A histidine on one strand of the target, a DUF5666 domain-containing protein, sat at the heart of this site, met by both the framework and the loops of a nanobody.

Target sequence: MAKNGLRFTTTGLFLLTVLWLCSMASAKDQEPFHVLGTVTSIDAKHIEVKTAKGSVVSLLLTKQVKYKNKGNPKSLDPPAVGDRVIIEASKDEKNKKVIATVVHYSAMRNAPPSR

Starting nanobody: QVQLVESGGGLVQAGGSLRLSCAASGFISGMKFIGWYRQAPGKQRELVAAIDDGGFTFYADFVEGRFTISRGNAKNTVYLQMNSLSVEDTAVYYCATQYISPDIEVWRYWGQGTQVTVSS

A model of the two together, with the target as the first chain:
């Protein structure tokens, strides 16, 4: 039926545009994402980060992870519990795990305030 | 729905300053993470600066102390003050918010972008 087909096509197009906008709001992008928060635990294979809203995100640490301490740029040490971090991460969709690729922190403990 | 609206872009001469604003609407519980990103022609989108609900800030290395991210206390608004601009800062600037669900679902919301053009 032409009218039903036309209405269905119009409705389908409208629904597709709405779904597209929702997809833009979701993690459709496969780009690395970032986790900000405070380290609550860390060991050789995992880092746990508490966000400002209180959620805890567990990320895998691999041998490829890079640690970047802005307070001591030559250091290769990992952050400590209590350090604030921003972590570049990727999601392993297959295993539903979050993998840390770069961990940024600033831990010259008593580093002078920059201003 | 969550919407982010950037403003404050424009044309500025090298050495000049701009202040970008990101106004969020539709947030009921506030923002967890707001990041400013930029994308120059032919380049990948890159993080410029970020601020979380606790006031923790992060700046990419290329910022070199020239930019400051801040949050309006009484508003769902985040600012990026950009000083000492150079031609290399020319890009479309986007604000974005994201959260990670307990099921490790990453949700990101992007603004439409605001153009910053730095002329020599």
């Amino acid at each position: 039926m032409a009218k039903n087909g036309l209405r269905f096509t119009t409705t389908g197009l409208f629904l597709l545009t709405v779904l597209w906008l929702c997809s833009m709001a979701s993690a459709k992008d496969q780009e690395p994402f970032h986790v900000l928060g405070t380290v609550t635990s860390i060991d050789a294979k995992h880092i746990e980060v508490k966000t400002a809203k209180g959620s805890v995100v567990s990320l895998l640490l691999t041998k490829q992870v890079k640690y970047k301490n802005k307070g001591n740029p030559k250091s290769l040490d990992p952050p400590a519990v209590g350090d604030r971090v921003i972590i570049e991460a990727s999601k392993d969709e297959k295993n539903k795990k979050v993998i840390a690729t770069v961990v940024h922190y600033s831990a010259m403990r008593n580093a002078p305030p920059s201003r | 729905q969550v919407q982010l609206v950037e403003s404050g872009g424009g044309l500025v001469q090298a050495g000049g300053s701009l202040r970008l604003s990101c106004a969020a609407s539709g947030f009921i519980s506030g923002m967890k993470f707001i990041g400013w990103y930029r994308q120059a022609p032919g380049k990948q989108r890159e993080l410029v600066a970020a601020i979380d609900d606790g006031g923790f800030t992060f700046y990419a290395d290329f910022v070199e102390g020239r930019f400051t991210i801040s949050r309006g206390n009484a508003k769902n608004t985040v600012y990026l003050q950009m000083n000492s601009l150079s031609v290399e800062d020319t890009a479309v600037y986007y604000c974005a918010t994201q959260y990670i669900s307990p099921d490790i679902e990453v949700w990101r919301y992007w603004g439409q972008g605001t153009q910053v053009t730095v002329s020599s």

That histidine, target H34, was approached by binder F33, Y37, L47 and Q98, while target K53, in a loop, met CDR1 and CDR2. Numbering is sequential along each chain rather than by an antibody scheme, and residues are the binder's unless marked as the target's. All structures and binding effects were computed, not measured.

## Design 1: Q98S

In CDR3, Q98 hydrogen-bonded to the backbone of target H34. For the Q98S variant, binding was expected to be weaker than the starting design's. No reliable pose emerged, but serine was probably too short to reach that backbone.

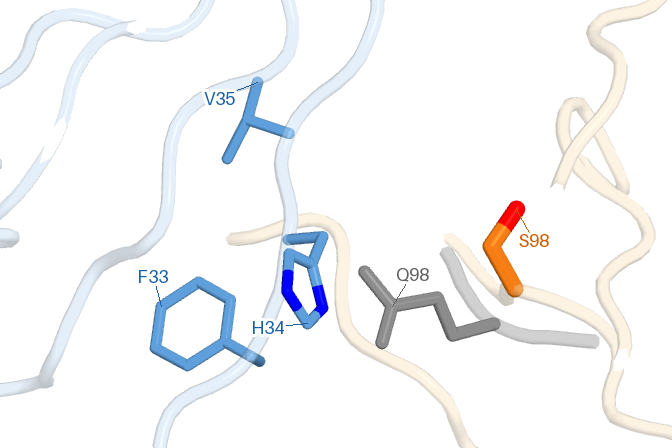
Q98S laid onto the earlier pose near target F33, H34 and V35, with the old side chain gray, the new one orange and target residues blue. Here and below, any dashes link polar atoms that lie close in one sampled model; the discussion ignores those that don't recur across predictions.

## Design 2: S29D/F56G

The backbone of S29 in CDR1 hydrogen-bonded to target K53, and F56 in CDR2 rested against target R84. The pair was predicted to be detrimental to binding. The variant could not be placed with confidence, so the cause remained open.

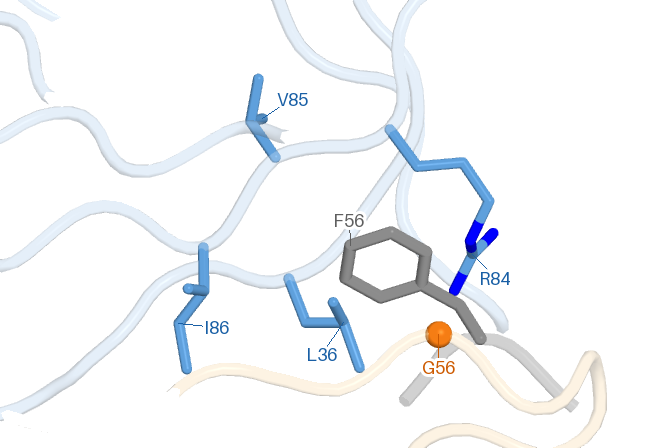
F56G beside target L36, R84 and I86.

## Design 3: K32E

K32 in CDR1 lay against target K53. Per the model, K32E probably boosted affinity greatly, and it became the current lead. In a shifted pose, E32 touched target T51 and D52 reached target A52. Reversing the charge plausibly relieved repulsion between the lysines.

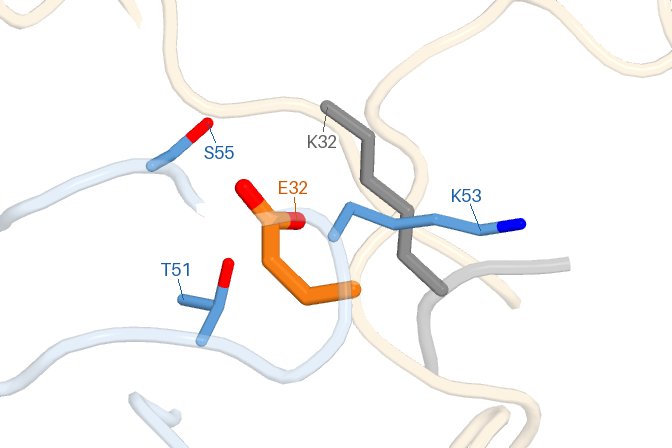
K32E beside target T51, K53 and S55.

## Design 4: F33W/R108Q

Binder F33 in CDR1 touched target H34 and L36. R108 in CDR3 formed a salt bridge with target E31, bonded to the backbone of target E31 and P32, and touched target F33. With F33W/R108Q, modelled binding appeared enhanced, and both joined K32E in the current lead.

The pose moved, and W33 hydrogen-bonded to the backbone of target H34 while covering target L36. Q108 kept only the contact with target F33, and E32 gained bonds to the backbone of target A52 and K53. Tryptophan's ring NH, which phenylalanine lacks, may have helped, though neither substitution was tested alone.

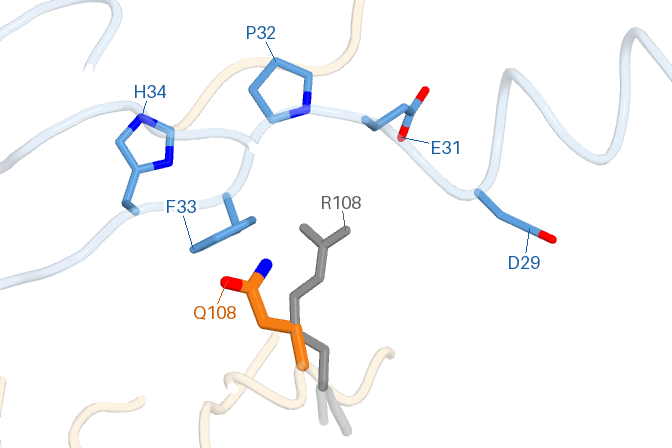
R108Q beside target E31, P32 and F33.

## Design 5: E32N/F58H

E32 now hydrogen-bonded to target T51 and the adjoining loop backbone, while F58 in CDR2 lay on target I86 and H104. The variant was a worse predicted binder than the current lead. N32 lost target K53, and H58 lost target H104. Either the missing charge or the smaller ring could have been responsible.

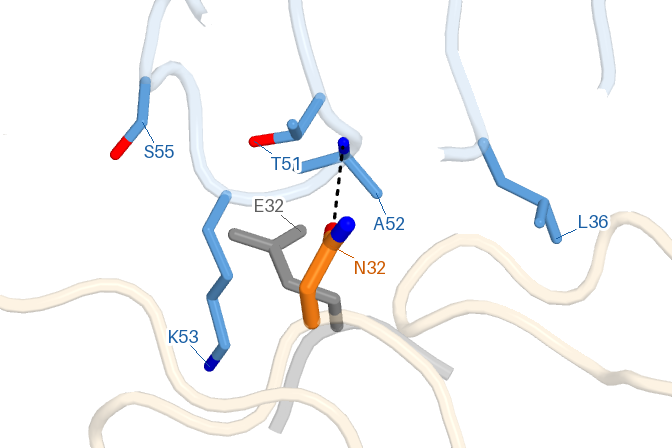
E32N beside target T51, A52 and K53.

## Design 6: G30S

G30 in CDR1 only grazed target K53. When G30S was introduced, the computed complex was about as tight, and the current lead stayed. Serine also just brushed that lysine, suggesting a peripheral position.

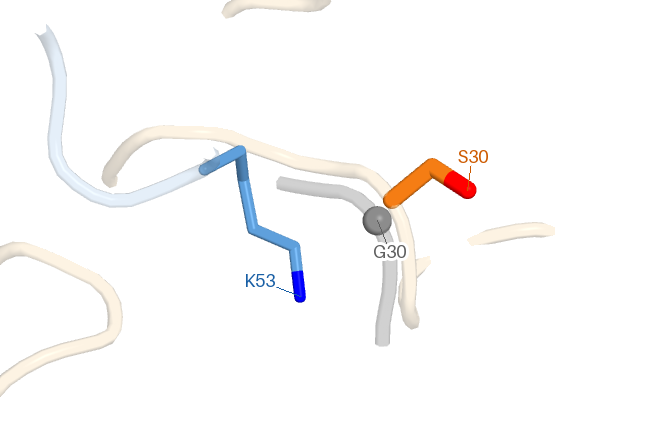
G30S beside target K53.

## Design 7: W107Y

W107 in CDR3 had no lasting contact with the target. For W107Y, expected binding was on par with the current lead's. Tyrosine found no partner either, which probably explained the tie, and it was not kept.

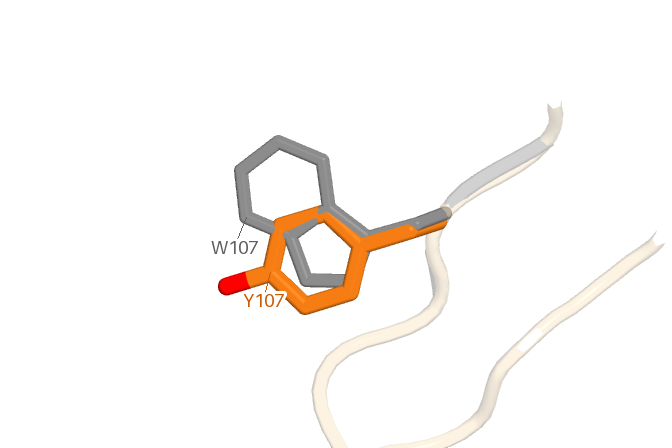
W107Y, with no target residue near enough to draw.

## Design 8: D53W/Q108Y

D53 in CDR2 formed a salt bridge with target K53, and Q108 touched target F33. The pair was likely detrimental to binding, by prediction. W53 touched the lysine without the bridge, and Y108 added a bond to the backbone of target H34. The larger rings may have forced the accompanying shift, which cost E32 its bonds to the target backbone.

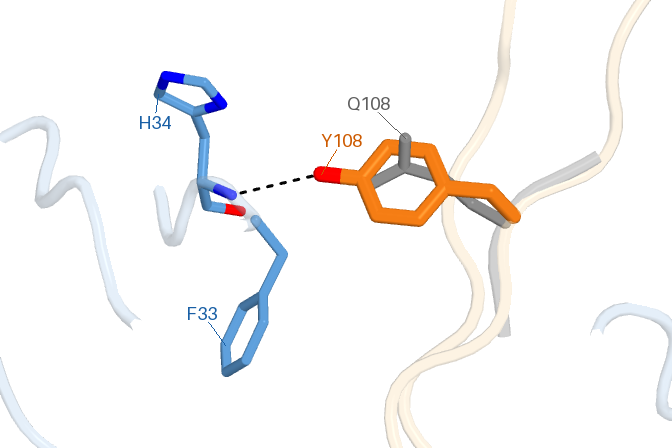
Q108Y near target F33 and H34, with the old binder laid onto the new pose.

## Design 9: W33E

W33 bonded to the backbone of target H34 and covered target L36. Per the model, W33E probably lowered affinity sharply. Glutamate bonded to the backbone of target L36 instead, the pose moved, and E32 lost the target's loop backbone. A carboxylate presumably made a poor replacement for a broad ring beside leucine.

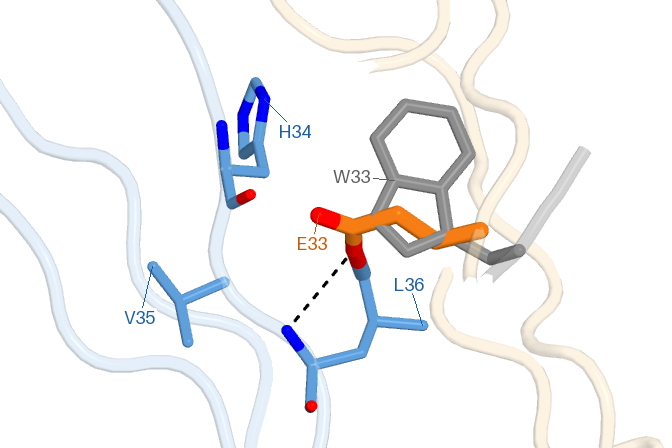
W33E beside target H34, V35 and L36.

## Design 10: M31D/G54L

M31 in CDR1 and G54 in CDR2 scarcely reached target K53 and A52, respectively. With both substituted, predicted binding appeared diminished. The new side chains settled against those residues, but S29 lost its bond to target K53, and E32 its bonds to the target backbone. The added packing apparently did not repay those losses.

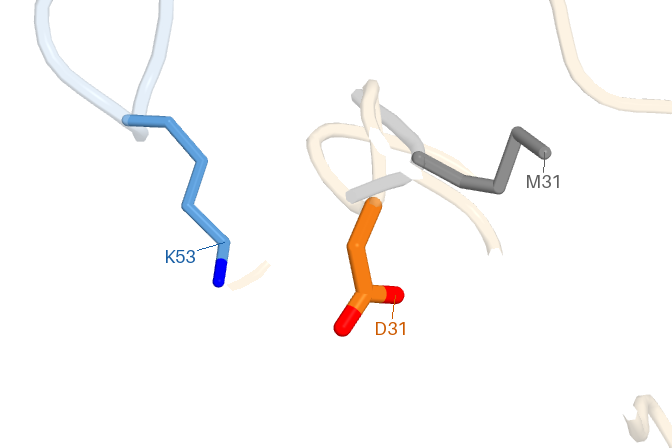
M31D beside target K53.

## Design 11: G30Y/E32I

G30 skimmed the target loop that E32 held by hydrogen bonds. The variant was computed to be a far worse binder than the current lead. Y30 made no stable contact, I32 merely touched target A52 and K53, and in the altered pose W33 lost its bond to target H34. Isoleucine's lack of polar atoms was a plausible cause, though not an isolated one.

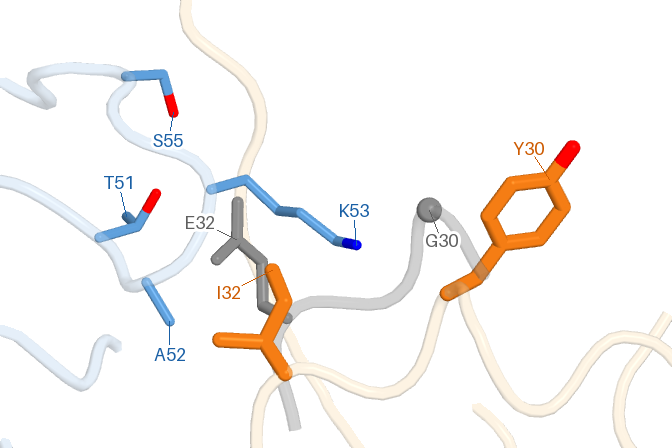
E32I and G30Y with target T51, A52 and K53.

## Design 12: D52Y

D52 in CDR2 sat against target A52. When D52Y was introduced, the predicted complex was much weaker. Tyrosine additionally reached target L36, while W33 lost its bond to the backbone of target H34. The new ring may have crowded the tryptophan.

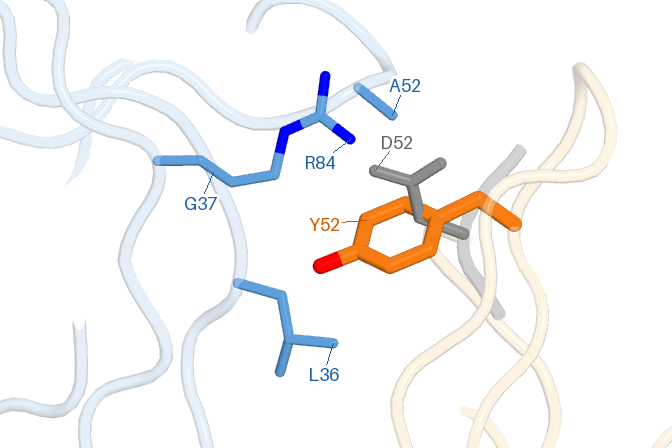
D52Y beside target L36, A52 and R84.

## Design 13: E32F

E32 both touched and hydrogen-bonded to target T51 and K53. For E32F, binding was expected to be weaker than the current lead's. Phenylalanine kept the packing without the bonds, and the pose shifted, breaking bonds from S29 and W33 too. Filling this space seemed insufficient without polar partners for the target.

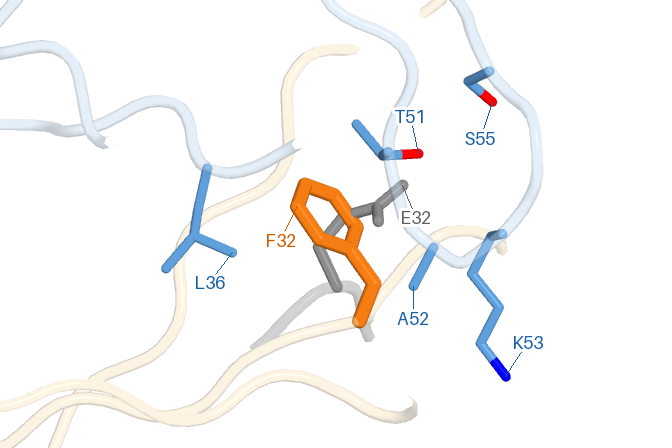
E32F beside target T51, A52 and K53.

## Design 14: I100L

I100 in CDR3 nestled against target S55 and V57. I100L was predicted to be highly detrimental to binding. Leucine kept only target V57, the pose moved, E32 lost the target backbone, and framework D61 lost its salt bridge with target K70. Since the two side chains are isomers, the position of the branch probably mattered.

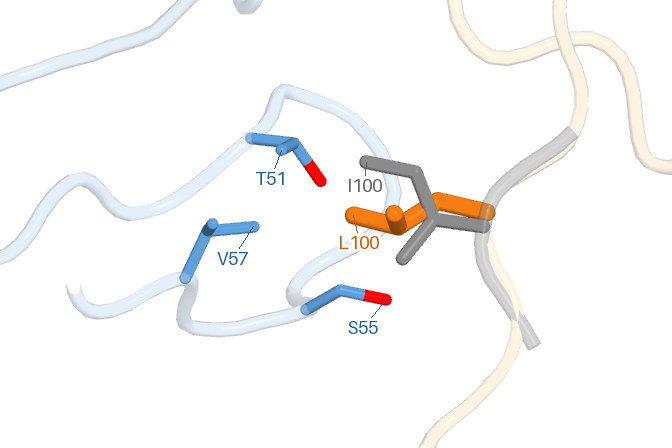
I100L beside target T51, S55 and V57.

## Design 15: F58I/Y59N

In CDR2, F58 spanned target I86 and H104, and the backbone of Y59 bonded to target K70. Per the model, the pair probably lowered affinity. I58 traded target H104 for target L36, and N59 hardly reached the lysine. As in design 5, leaving target H104 may have contributed.

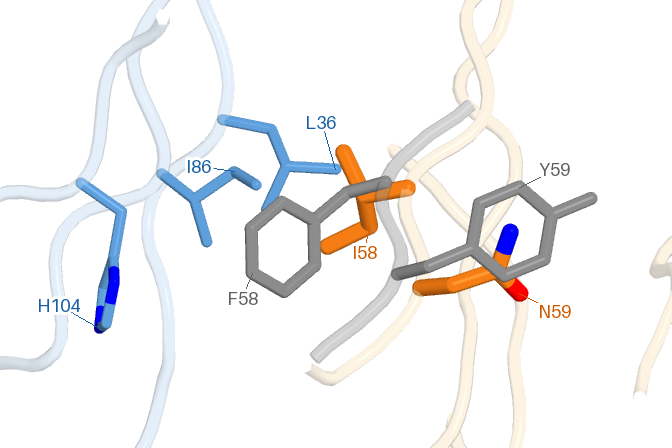
F58I and Y59N with target L36, I86 and H104.

## Design 16: D53A

D53 paired its charge with target K53. In the presence of D53A, modelled binding appeared essentially unaffected, and the current lead stayed. Alanine still touched the lysine, so the salt bridge seemed dispensable, and its loss was unlikely to explain design 8.

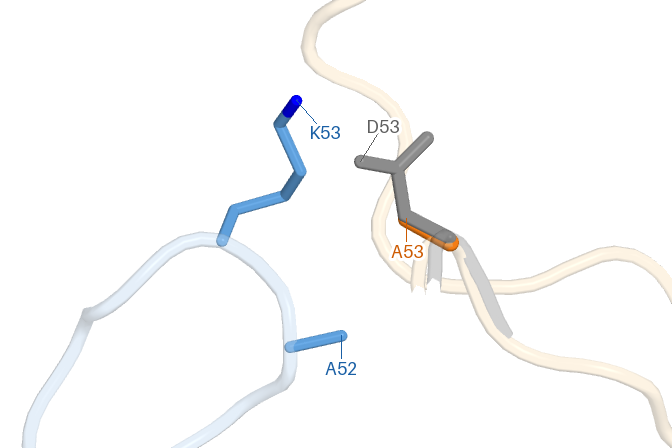
D53A beside target A52 and K53.

## Design 17: E32D/E105D

E32 reached the target's loop backbone, whereas E105 in CDR3 had no regular partner. The variant was a worse predicted binder than the current lead. In a shifted pose, D105 gained a salt bridge with target K91, but D32 only touched target T51. Aspartate kept the charge yet probably lacked the reach.

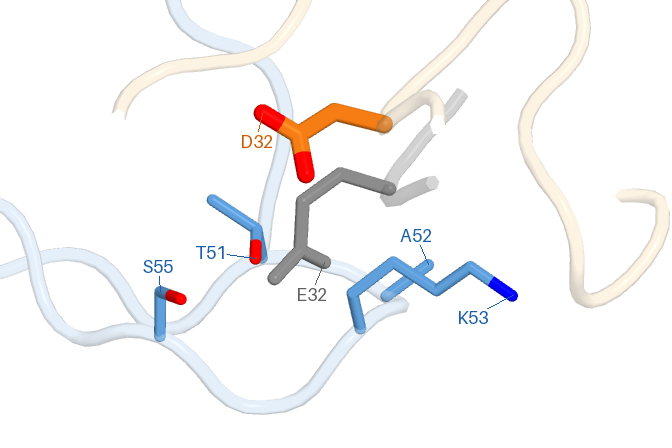
E32D beside target T51, A52 and K53.

## Design 18: F56E/E105R

F56 leaned on target R84, and E105 made no persistent contact. With both substitutions, the computed complex was about as tight, and neither was kept. E56 formed a salt bridge with target R84, R105 stayed unengaged, and D61 lost its bridge to target K70. Gains and losses may have cancelled.

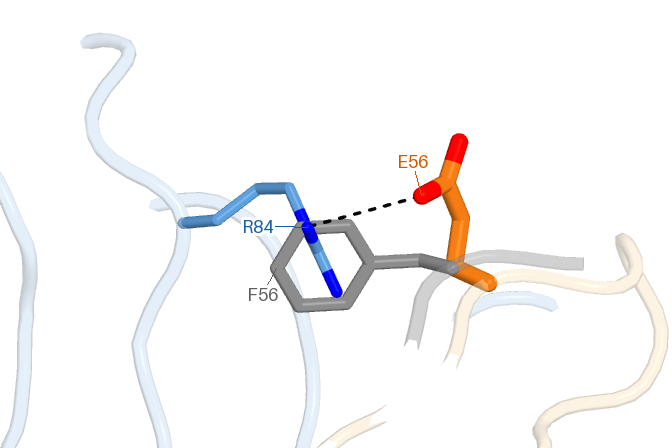
F56E beside target R84.

## Design 19: E32D/Q98G

E32 bonded to the target's loop backbone, and Q98 to its strand backbone at target H34. For this variant, binding was expected to be weaker than the current lead's. D32 again only touched target T51, and G98 lost steady contact. Both side chains were probably too short, echoing designs 1 and 17.

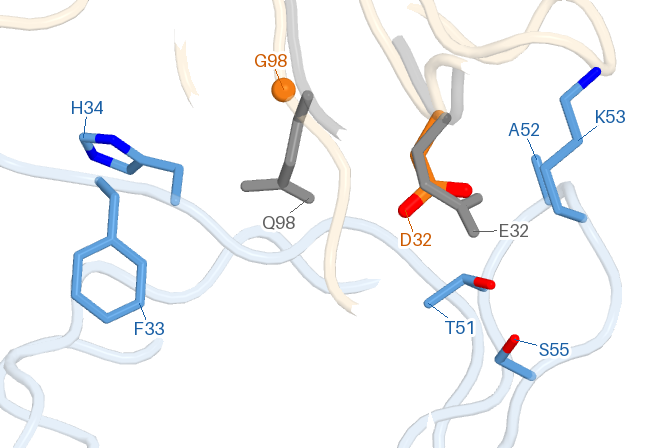
E32D and Q98G with target H34, T51, A52 and K53.

## What the target favored

The best design was design 4, carrying K32E/F33W/R108Q. It was predicted to bind far better than the start, with moderate confidence in its interface.

Final nanobody: QVQLVESGGGLVQAGGSLRLSCAASGFISGMEWIGWYRQAPGKQRELVAAIDDGGFTFYADFVEGRFTISRGNAKNTVYLQMNSLSVEDTAVYYCATQYISPDIEVWQYWGQGTQVTVSS

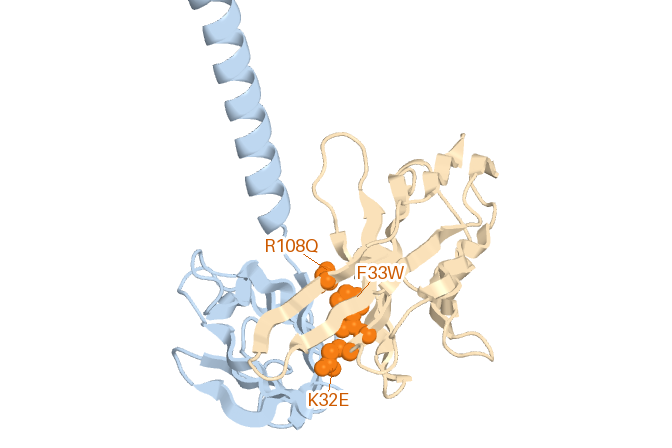
The final complex, with the target pale blue, the binder pale orange and side chains that differ from the start as orange spheres.

The predictions favored glutamate at binder position 32, long and polar enough to bond with target T51 and the backbone of target A52 and K53. Along the strand bearing target H34, they favored W33 and Q98 as backbone partners. Isoleucine at 100 fitted target S55 and V57, and position 52 suited compact aspartate over tyrosine. Phenylalanine at 58 and glutamine at 108 were supported only by paired substitutions.

The model tolerated G30S, W107Y, D53A and F56E/E105R, and new salt bridges did not reliably help. It disfavored lysine, shorter or hydrophobic side chains at 32, an acid at 33, a shortened 98, leucine at 100, and added bulk that disturbed the hydrogen bonds from E32 and W33 to the target's backbone.